# Side-chain substitutions in a minibinder against the arginine repressor

The site on this arginine repressor from Pseudomonadota poses a mixed chemical problem. Its β-strands present nonpolar side chains alongside backbone groups that can take hydrogen bonds, and acidic residues lie around the margins. A partner has to cover the nonpolar surface without stranding the polar groups. Here a 92-residue minibinder is altered one substitution at a time. All structures and all shifts in binding come from calculation, and no experiment has checked them.

Target sequence: MRPCRNFMHQHAPPRPDHSAPARREALRRIIAGGGIGRQRDLVRLLGRAGYRATQSSVSRDLRELGVAKQGDHYVLPAAAAPAPLDFAAVAAFVRGIEPAGPCLTVIRTGIGSAQSVAIVLDRAAWPECVGTLSGDDTIFVATRDRSAQRRLLTRLRQHFRV

Starting binder sequence: SIEELFSRNFRIFFAASPALDKSFQEIGEEELEEKMEAFLFGSGSPSIKSLSKEEKKELVRIAFREFSKVLSEKGKKKLEKVFKRILKKISS

Predicted structure:
Amino acid sequence: MRPCRNFMHQHAPPRPDHSAPARREALRRIIAGGGIGRQRDLVRLLGRAGYRATQSSVSRDLRELGVAKQGDHYVLPAAAAPAPLDFAAVAAFVRGIEPAGPCLTVIRTGIGSAQSVAIVLDRAAWPECVGTLSGDDTIFVATRDRSAQRRLLTRLRQHFRV
Amino acid sequence: SIEELFSRNFRIFFAASPALDKSFQEIGEEELEEKMEAFLFGSGSPSIKSLSKEEKKELVRIAFREFSKVLSEKGKKKLEKVFKRILKKISS
Repeated sequence: MRPCRNFMHQHAPPRPDHSAPARREALRRIIAGGGIGRQRDLVRLLGRAGYRATQSSVSRDLRELGVAKQGDHYVLPAAAAPAPLDFAAVAAFVRGIEPAGPCLTVIRTGIGSAQSVAIVLDRAAWPECVGTLSGDDTIFVATRDRSAQRRLLTRLRQHFRV
Repeated sequence: SIEELFSRNFRIFFAASPALDKSFQEIGEEELEEKMEAFLFGSGSPSIKSLSKEEKKELVRIAFREFSKVLSEKGKKKLEKVFKRILKKISS
């Protein structure tokens, strides 16, 4: 499902396009990292990542991804909910949280709920959380070391009360 | 298609992190196998539960391809060992 498009300063005209899946995925990753509010910064960061990018190609990619602005920053479509309520909205889906070795933490959820929880975690952008994978009812969260894992567990248990 | 099912039921979302690779290298092989089996097949989802043996093997191969995009050679080698054991279990 394609989420609603946010209003932008400048509106590029619609164009038929054969999207470049690899460039679009790189753009998605850059936006997920947060803090980007200008198309020229997206073009620059894609160039630094090794992709040919222009303002017009980035504009088409943003439209294809359904990217919106929230305040002064680009956000991915699944981040429409207000940030303070995101944890409360998904807390009921969390069934358990446990470490798996020193750097991996496993979050169990209800059936079909892992992606919704993982999106909230990605939006939180906690410095301890350096990567996530989500399946149907399971999320893996990577941390740099055991100390970061302990801090992550504290944050998770505070927000999800498990 | 199994590609489409993977995209629908699994999300690989990275904020540019090498730490997942370190985590996969540091966790024990048997524990990683158990967690990866639960990750891929532990859900109650009807679309995953209804897969044939050959479809489950294809899901494992797709998952390996996608995870390998963010792993070092050491991480890939370890995950390959784990996924080969999972594939053997599916075949038996």

At the outset, a short binder strand pairs with target Ser134, while binder helices 2 and 3 lie across target Ala100, Leu104, Leu133 and Phe140. Each step is compared with the reference, the best design up to that point, which is initially the starting binder. Substitutions are always in the binder.

Step 1. Glu26Pro is predicted to be damaging. Glu26, in helix 2, rests against target Pro102, whereas the proline variant cannot be placed on the target with confidence. Proline lacks an amide hydrogen and restricts the backbone, so it may distort the helix. The reference is unchanged.

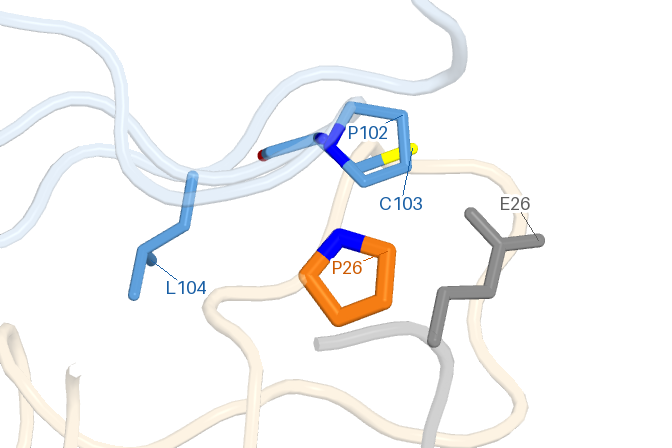
Glu26Pro overlaid on the earlier pose near target Pro102, Cys103 and Leu104, with the old side chain gray, the new one orange and target residues blue. In every panel, a dashed line is a polar contact in that particular model; only those that persist from model to model count as bonds in the text.

Step 2. With Phe39Thr, the modelled interaction gets weaker. From helix 3, Phe39 covers target Leu133, Ser134, Gly135, Thr138 and Phe140; with threonine, no reliable binding arrangement emerges. A short, partly polar side chain probably leaves too much of this patch unfilled, and the substitution is dropped.

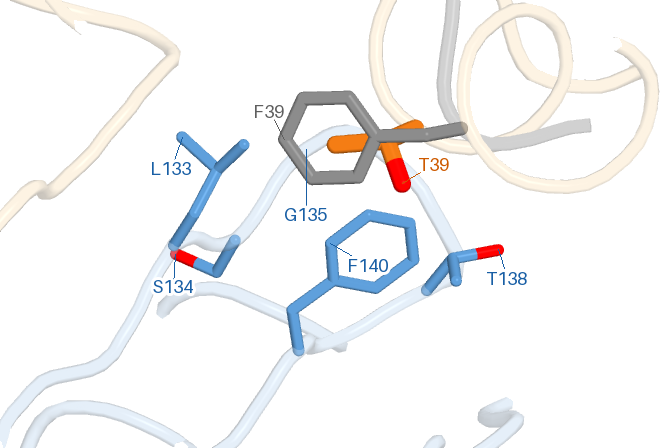
Phe39Thr with target Leu133, Ser134, Gly135, Thr138 and Phe140.

Step 3. Lys22Phe is predicted to be tolerated, with no clear gain. Lys22 in helix 2 touches target Cys103 and hydrogen-bonds to the backbone of target Arg144, and phenylalanine preserves only the Cys103 contact. Elsewhere, binder Ile27 gains packing on target Gly101, and binder Arg8 loses its backbone hydrogen bond to target Gln115. These changes may offset one another, and Lys22 stays.

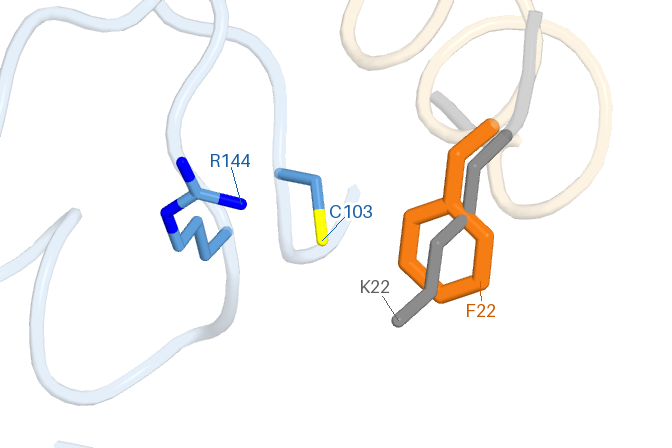
Lys22Phe beside target Cys103 and Arg144.

Step 4. The modelled interface deteriorates with Phe24Arg. The helix 2 phenylalanine lies against target Phe140, but the position of the arginine variant on the target is uncertain. Losing an aromatic partner for Phe140 is a plausible cause, perhaps compounded by putting a charge in nonpolar surroundings. Phe24 is retained.

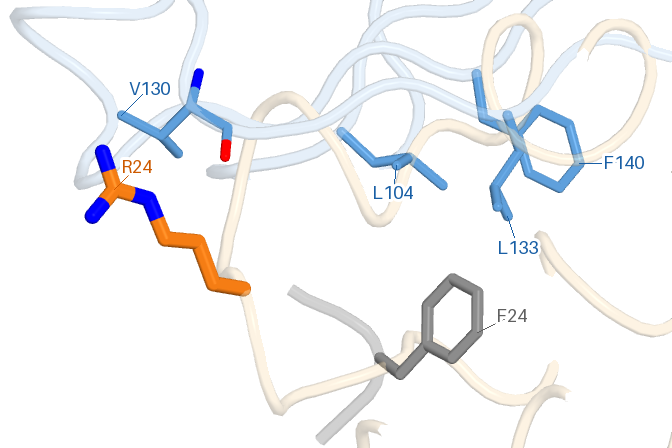
Phe24Arg overlaid on the earlier pose near target Leu104, Val130, Leu133 and Phe140.

Step 5. Ala19Pro leaves predicted binding about the same. This loop residue, just before helix 2, trades contact with target Val130 for target Cys103 and Thr143. Binder Ser45 gains a hydrogen bond to target Asp136, while binder Arg11 loses its backbone pairing with target Ser134 and binder Ser23 leaves target Leu104. The loop seems able to accommodate proline, but the reference keeps alanine.

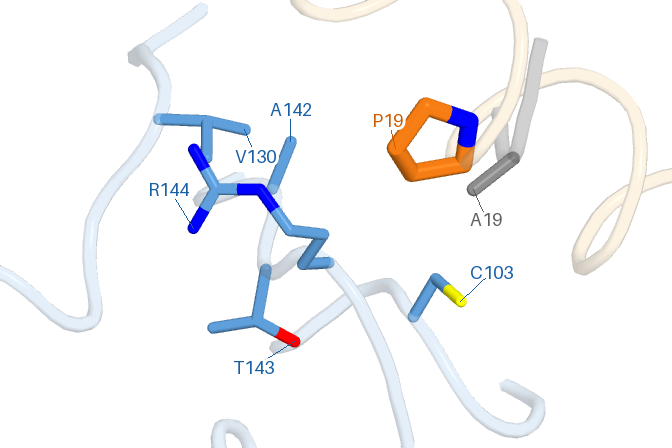
Ala19Pro with target Cys103, Val130, Ala142, Thr143 and Arg144.

Step 6. Ile27Tyr is predicted to diminish binding. Ile27 sits in the loop after helix 2 and contacts target Ala100, and the tyrosine variant yields no dependable model of the complex. The longer, hydroxyl-bearing ring may fit poorly where a compact aliphatic group sat. It is not adopted.

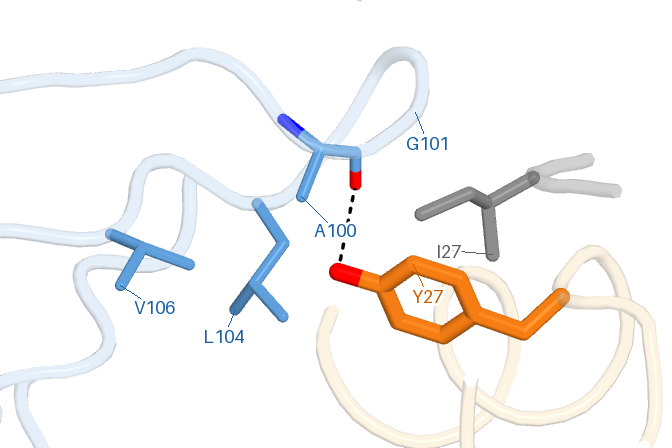
Ile27Tyr near target Ala100, Gly101, Leu104 and Val106.

Step 7. For Glu31Pro, the modelled interaction weakens. Glu31 in helix 3 also leans on target Ala100, and with proline the docking becomes uncertain. The cause could be lost packing or a disturbed helix, which this variant cannot distinguish. Glu31 remains.

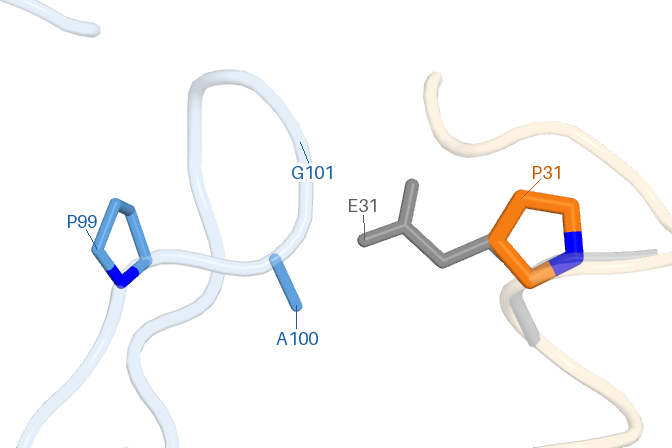
Glu31Pro overlaid on the earlier pose beside target Pro99, Ala100 and Gly101.

Step 8. Arg11Thr is predicted to be neutral. Both residues form the backbone hydrogen bond from the binder strand to target Ser134, and threonine adds a hydrogen bond to target Gln115. Threonine suits β-strands, and main-chain pairing needs no particular side chain, which may explain the tolerance. Without a clear gain, Arg11 stays.

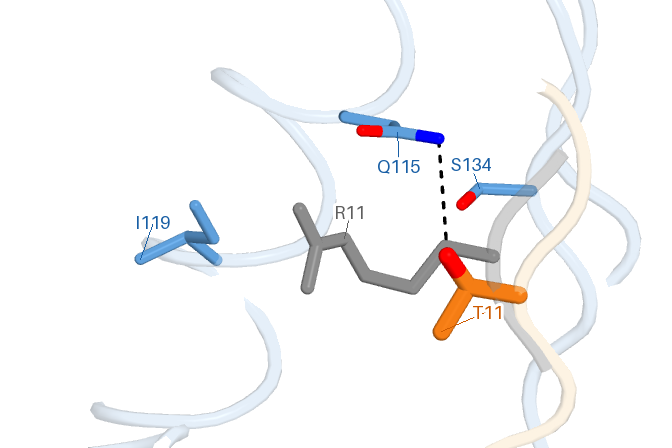
Arg11Thr with target Gln115, Ile119 and Ser134.

Step 9. Phe67Ile makes little difference to the modelled interface. Either side chain reaches from helix 5 to target Leu133, suggesting that this contact needs nonpolar bulk but not necessarily a ring. The reference keeps Phe67.

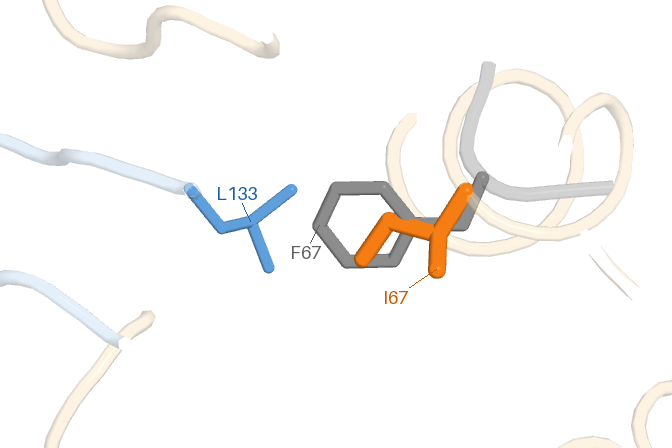
Phe67Ile beside target Leu133.

Step 10. The substitution Phe13Leu is predicted to be tolerated, without improvement. Phe13 in the binder strand lies against target Asp122, while leucine finds no lasting partner, and binder Arg8 loses its backbone hydrogen bond to target Gln115. Neither contact appears essential in this design. Leucine is not carried forward.

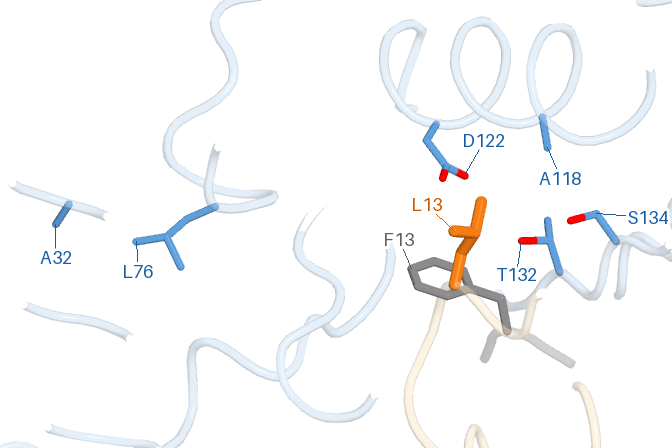
Phe13Leu near target Ala118, Asp122, Thr132 and Ser134.

Step 11. Ser23Ala is predicted to boost binding greatly. Ser23 in helix 2 packs against target Cys103 and Leu104 and hydrogen-bonds to the Cys103 backbone; alanine keeps the packing and gives up the bond. A buried hydroxyl must shed its water, and this bond may not repay that cost. Alanine is similarly small, nonpolar and more favorable in a helix, all of which could contribute. The variant becomes the reference.

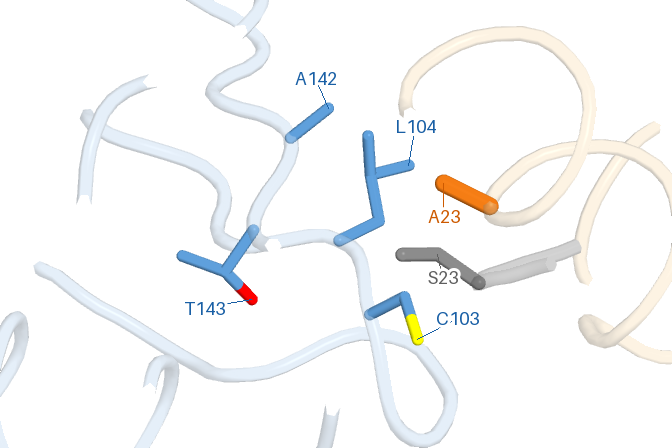
Ser23Ala with target Cys103, Leu104, Ala142 and Thr143.

Step 12. With Phe14Leu, the modelled interaction is essentially unchanged. Neither side chain at this strand position holds a persistent contact with the target, so there is apparently little to gain or lose here. Phe14 is kept.

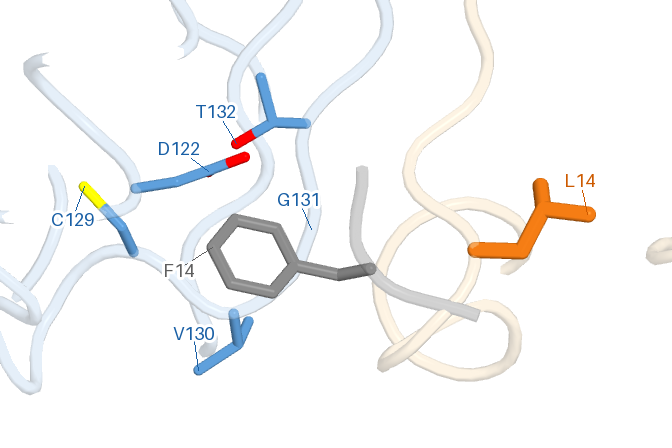
Phe14Leu near target Asp122, Cys129, Val130, Gly131 and Thr132.

Step 13. Phe39Leu is predicted to be advantageous. Leucine keeps the contacts with target Leu133, Ser134, Thr138 and Phe140, releasing only Gly135. Binder Arg11 exchanges a hydrogen bond to target Gln115 for a salt bridge with target Asp122, and binder Phe13 gains packing on Asp122. Unlike threonine in step 2, leucine is probably large and nonpolar enough to fill the patch, and it may let the strand settle better than phenylalanine does. This design, with Ala23 and Leu39, is the new reference.

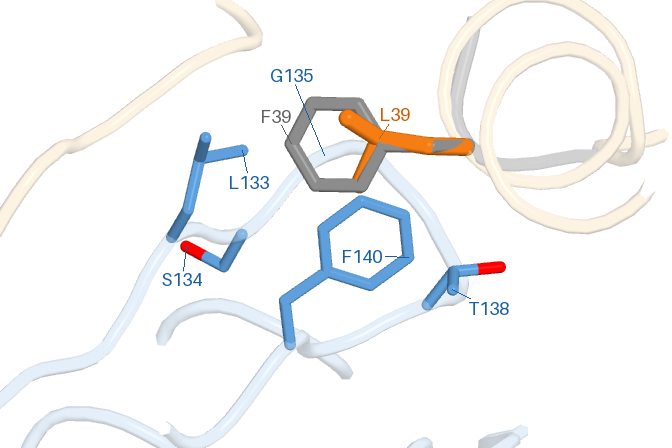
Phe39Leu with target Leu133, Ser134, Gly135, Thr138 and Phe140.

Step 14. The modelled interface deteriorates sharply with Ala23Phe. Alanine contacts target Cys103 and Leu104, whereas the ring leaves Cys103 and lies against Leu104, Phe140 and Ala142. Binder Phe24 loses its hold on target Leu104 and Phe140, and binder Ile27 loses target Gly101, although binder Phe14 gains target Gly131, Thr132 and Leu133. The ring seems to displace its neighbor, which together with step 11 suggests that position 23 should be small as well as nonpolar. Ala23 stays.

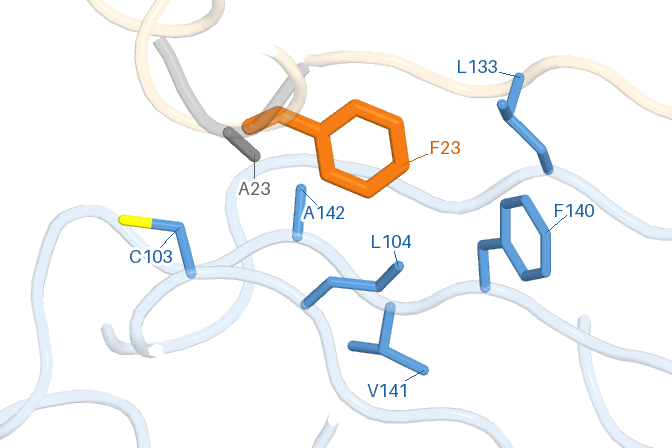
Ala23Phe among target Cys103, Leu104, Leu133, Phe140, Val141 and Ala142.

Step 15. Lys35Gly is predicted to be severely damaging. Lys35 in helix 3 forms a salt bridge with target Glu98 and packs against target Ala100, Val106 and Phe140; glycine only grazes Phe140. Binder Ile27 and Glu31 lose contact with target Gly101 and Ala100, respectively, while binder Phe24 gains target Leu133. Charge pairing, packing and helix stability may all suffer at once, so their shares cannot be separated. Lysine is retained.

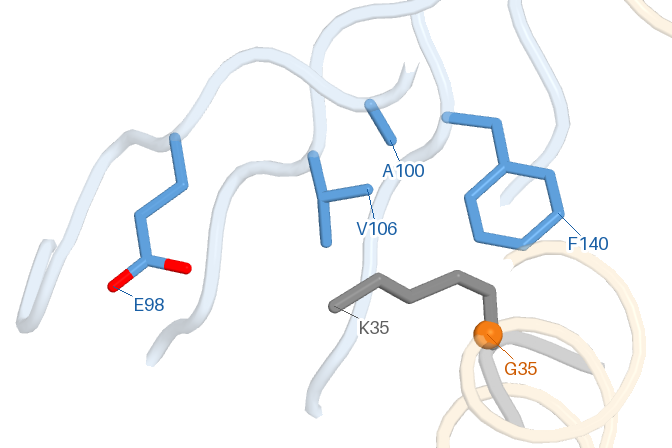
Lys35Gly with target Glu98, Ala100, Val106 and Phe140.

Step 16. Under Phe24Val, the modelled interaction gets much weaker. In the current reference, Phe24 contacts both target Leu104 and Phe140, and valine maintains no stable contact with the target. Nonpolar character alone appears insufficient without the reach of the ring. The reference stands.

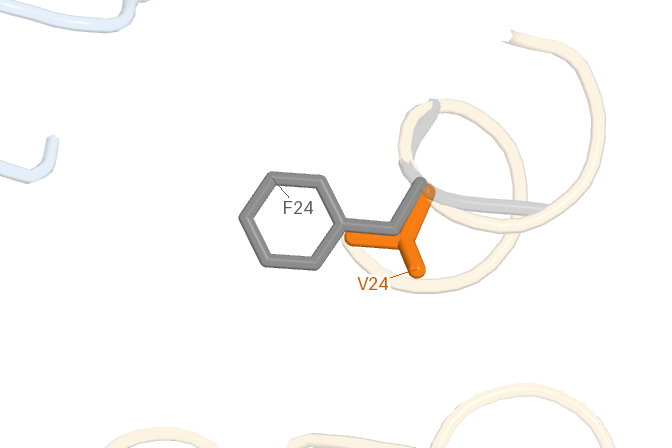
Phe24Val with the old binder overlaid on the new pose and no target residue near enough to be drawn.

Step 17. Phe24Ala is predicted to diminish binding greatly. The ring that meets target Leu104 and Phe140 is removed, and the resulting complex cannot be modelled with confidence. Since alanine favors helices, missing bulk is a likelier cause than backbone strain. Taken with arginine and valine, this points to a need for a large nonpolar side chain, and Phe24 stays.

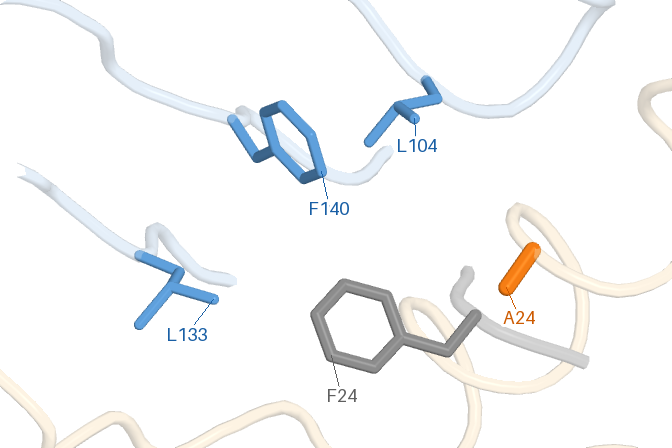
Phe24Ala near target Leu104, Leu133 and Phe140.

Step 18. With Ala15Lys, the modelled interface improves. Ala15, in the loop after the binder strand, only brushes target Leu62 and Arg63. Lysine hydrogen-bonds to the backbone of target Trp126 and Cys129, packs against target Val130, and pairs with Val130 through its own main chain. Binder Phe14 gains target Gly131, Thr132 and Ala142, while binder Phe24 loses target Leu104 and binder Ile27 loses target Gly101. The long side chain probably brings its amine to backbone carbonyls and helps anchor the end of the strand. This variant becomes the reference.

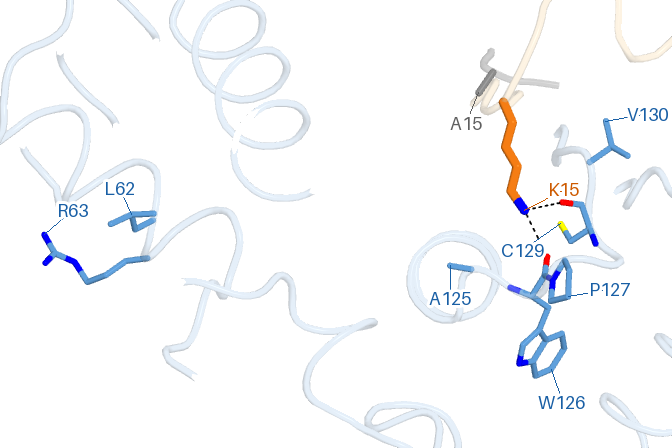
Ala15Lys with target Leu62, Arg63, Trp126, Cys129 and Val130.

The best design overall combines Ser23Ala, Phe39Leu and Ala15Lys. Its interface is modelled with confidence, and it is predicted to bind far better than the starting binder.

Final binder sequence: SIEELFSRNFRIFFKASPALDKAFQEIGEEELEEKMEALLFGSGSPSIKSLSKEEKKELVRIAFREFSKVLSEKGKKKLEKVFKRILKKISS

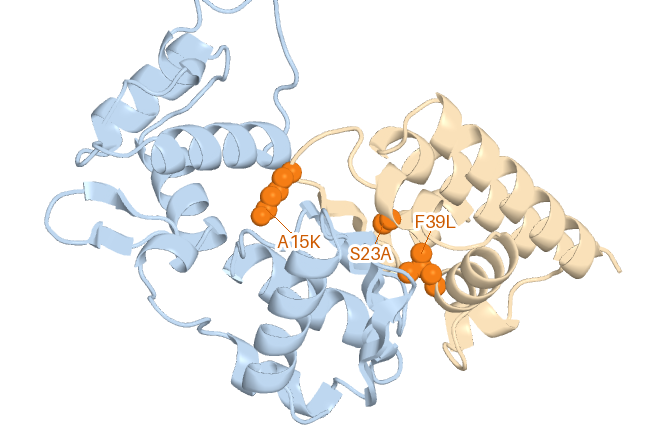
The whole final complex, with the target pale blue, the binder pale orange and the side chains that differ from the start as orange spheres.

For this target, the predictions favor a closely fitted nonpolar core over target Leu104, Leu133 and Phe140. On the binder, that means a small nonpolar residue at 23, a large one at 24, where phenylalanine outperforms every alternative tried, and leucine at 39. Around the core they favor two lysines: Lys35, which spans nonpolar surface to reach target Glu98, and Lys15, which engages the backbone of target Trp126 and Cys129. The binder strand completes the interface by pairing with target Ser134 and Thr132. Binder positions 11, 13, 14, 19, 22 and 67 each tolerate the alternative tried, though all were tested before the final contacts formed.

The predictions argue against a hydroxyl or a bulky ring at binder position 23, a short or charged side chain at 24, threonine at 39, tyrosine at 27, glycine at 35, and proline at helical positions 26 and 31.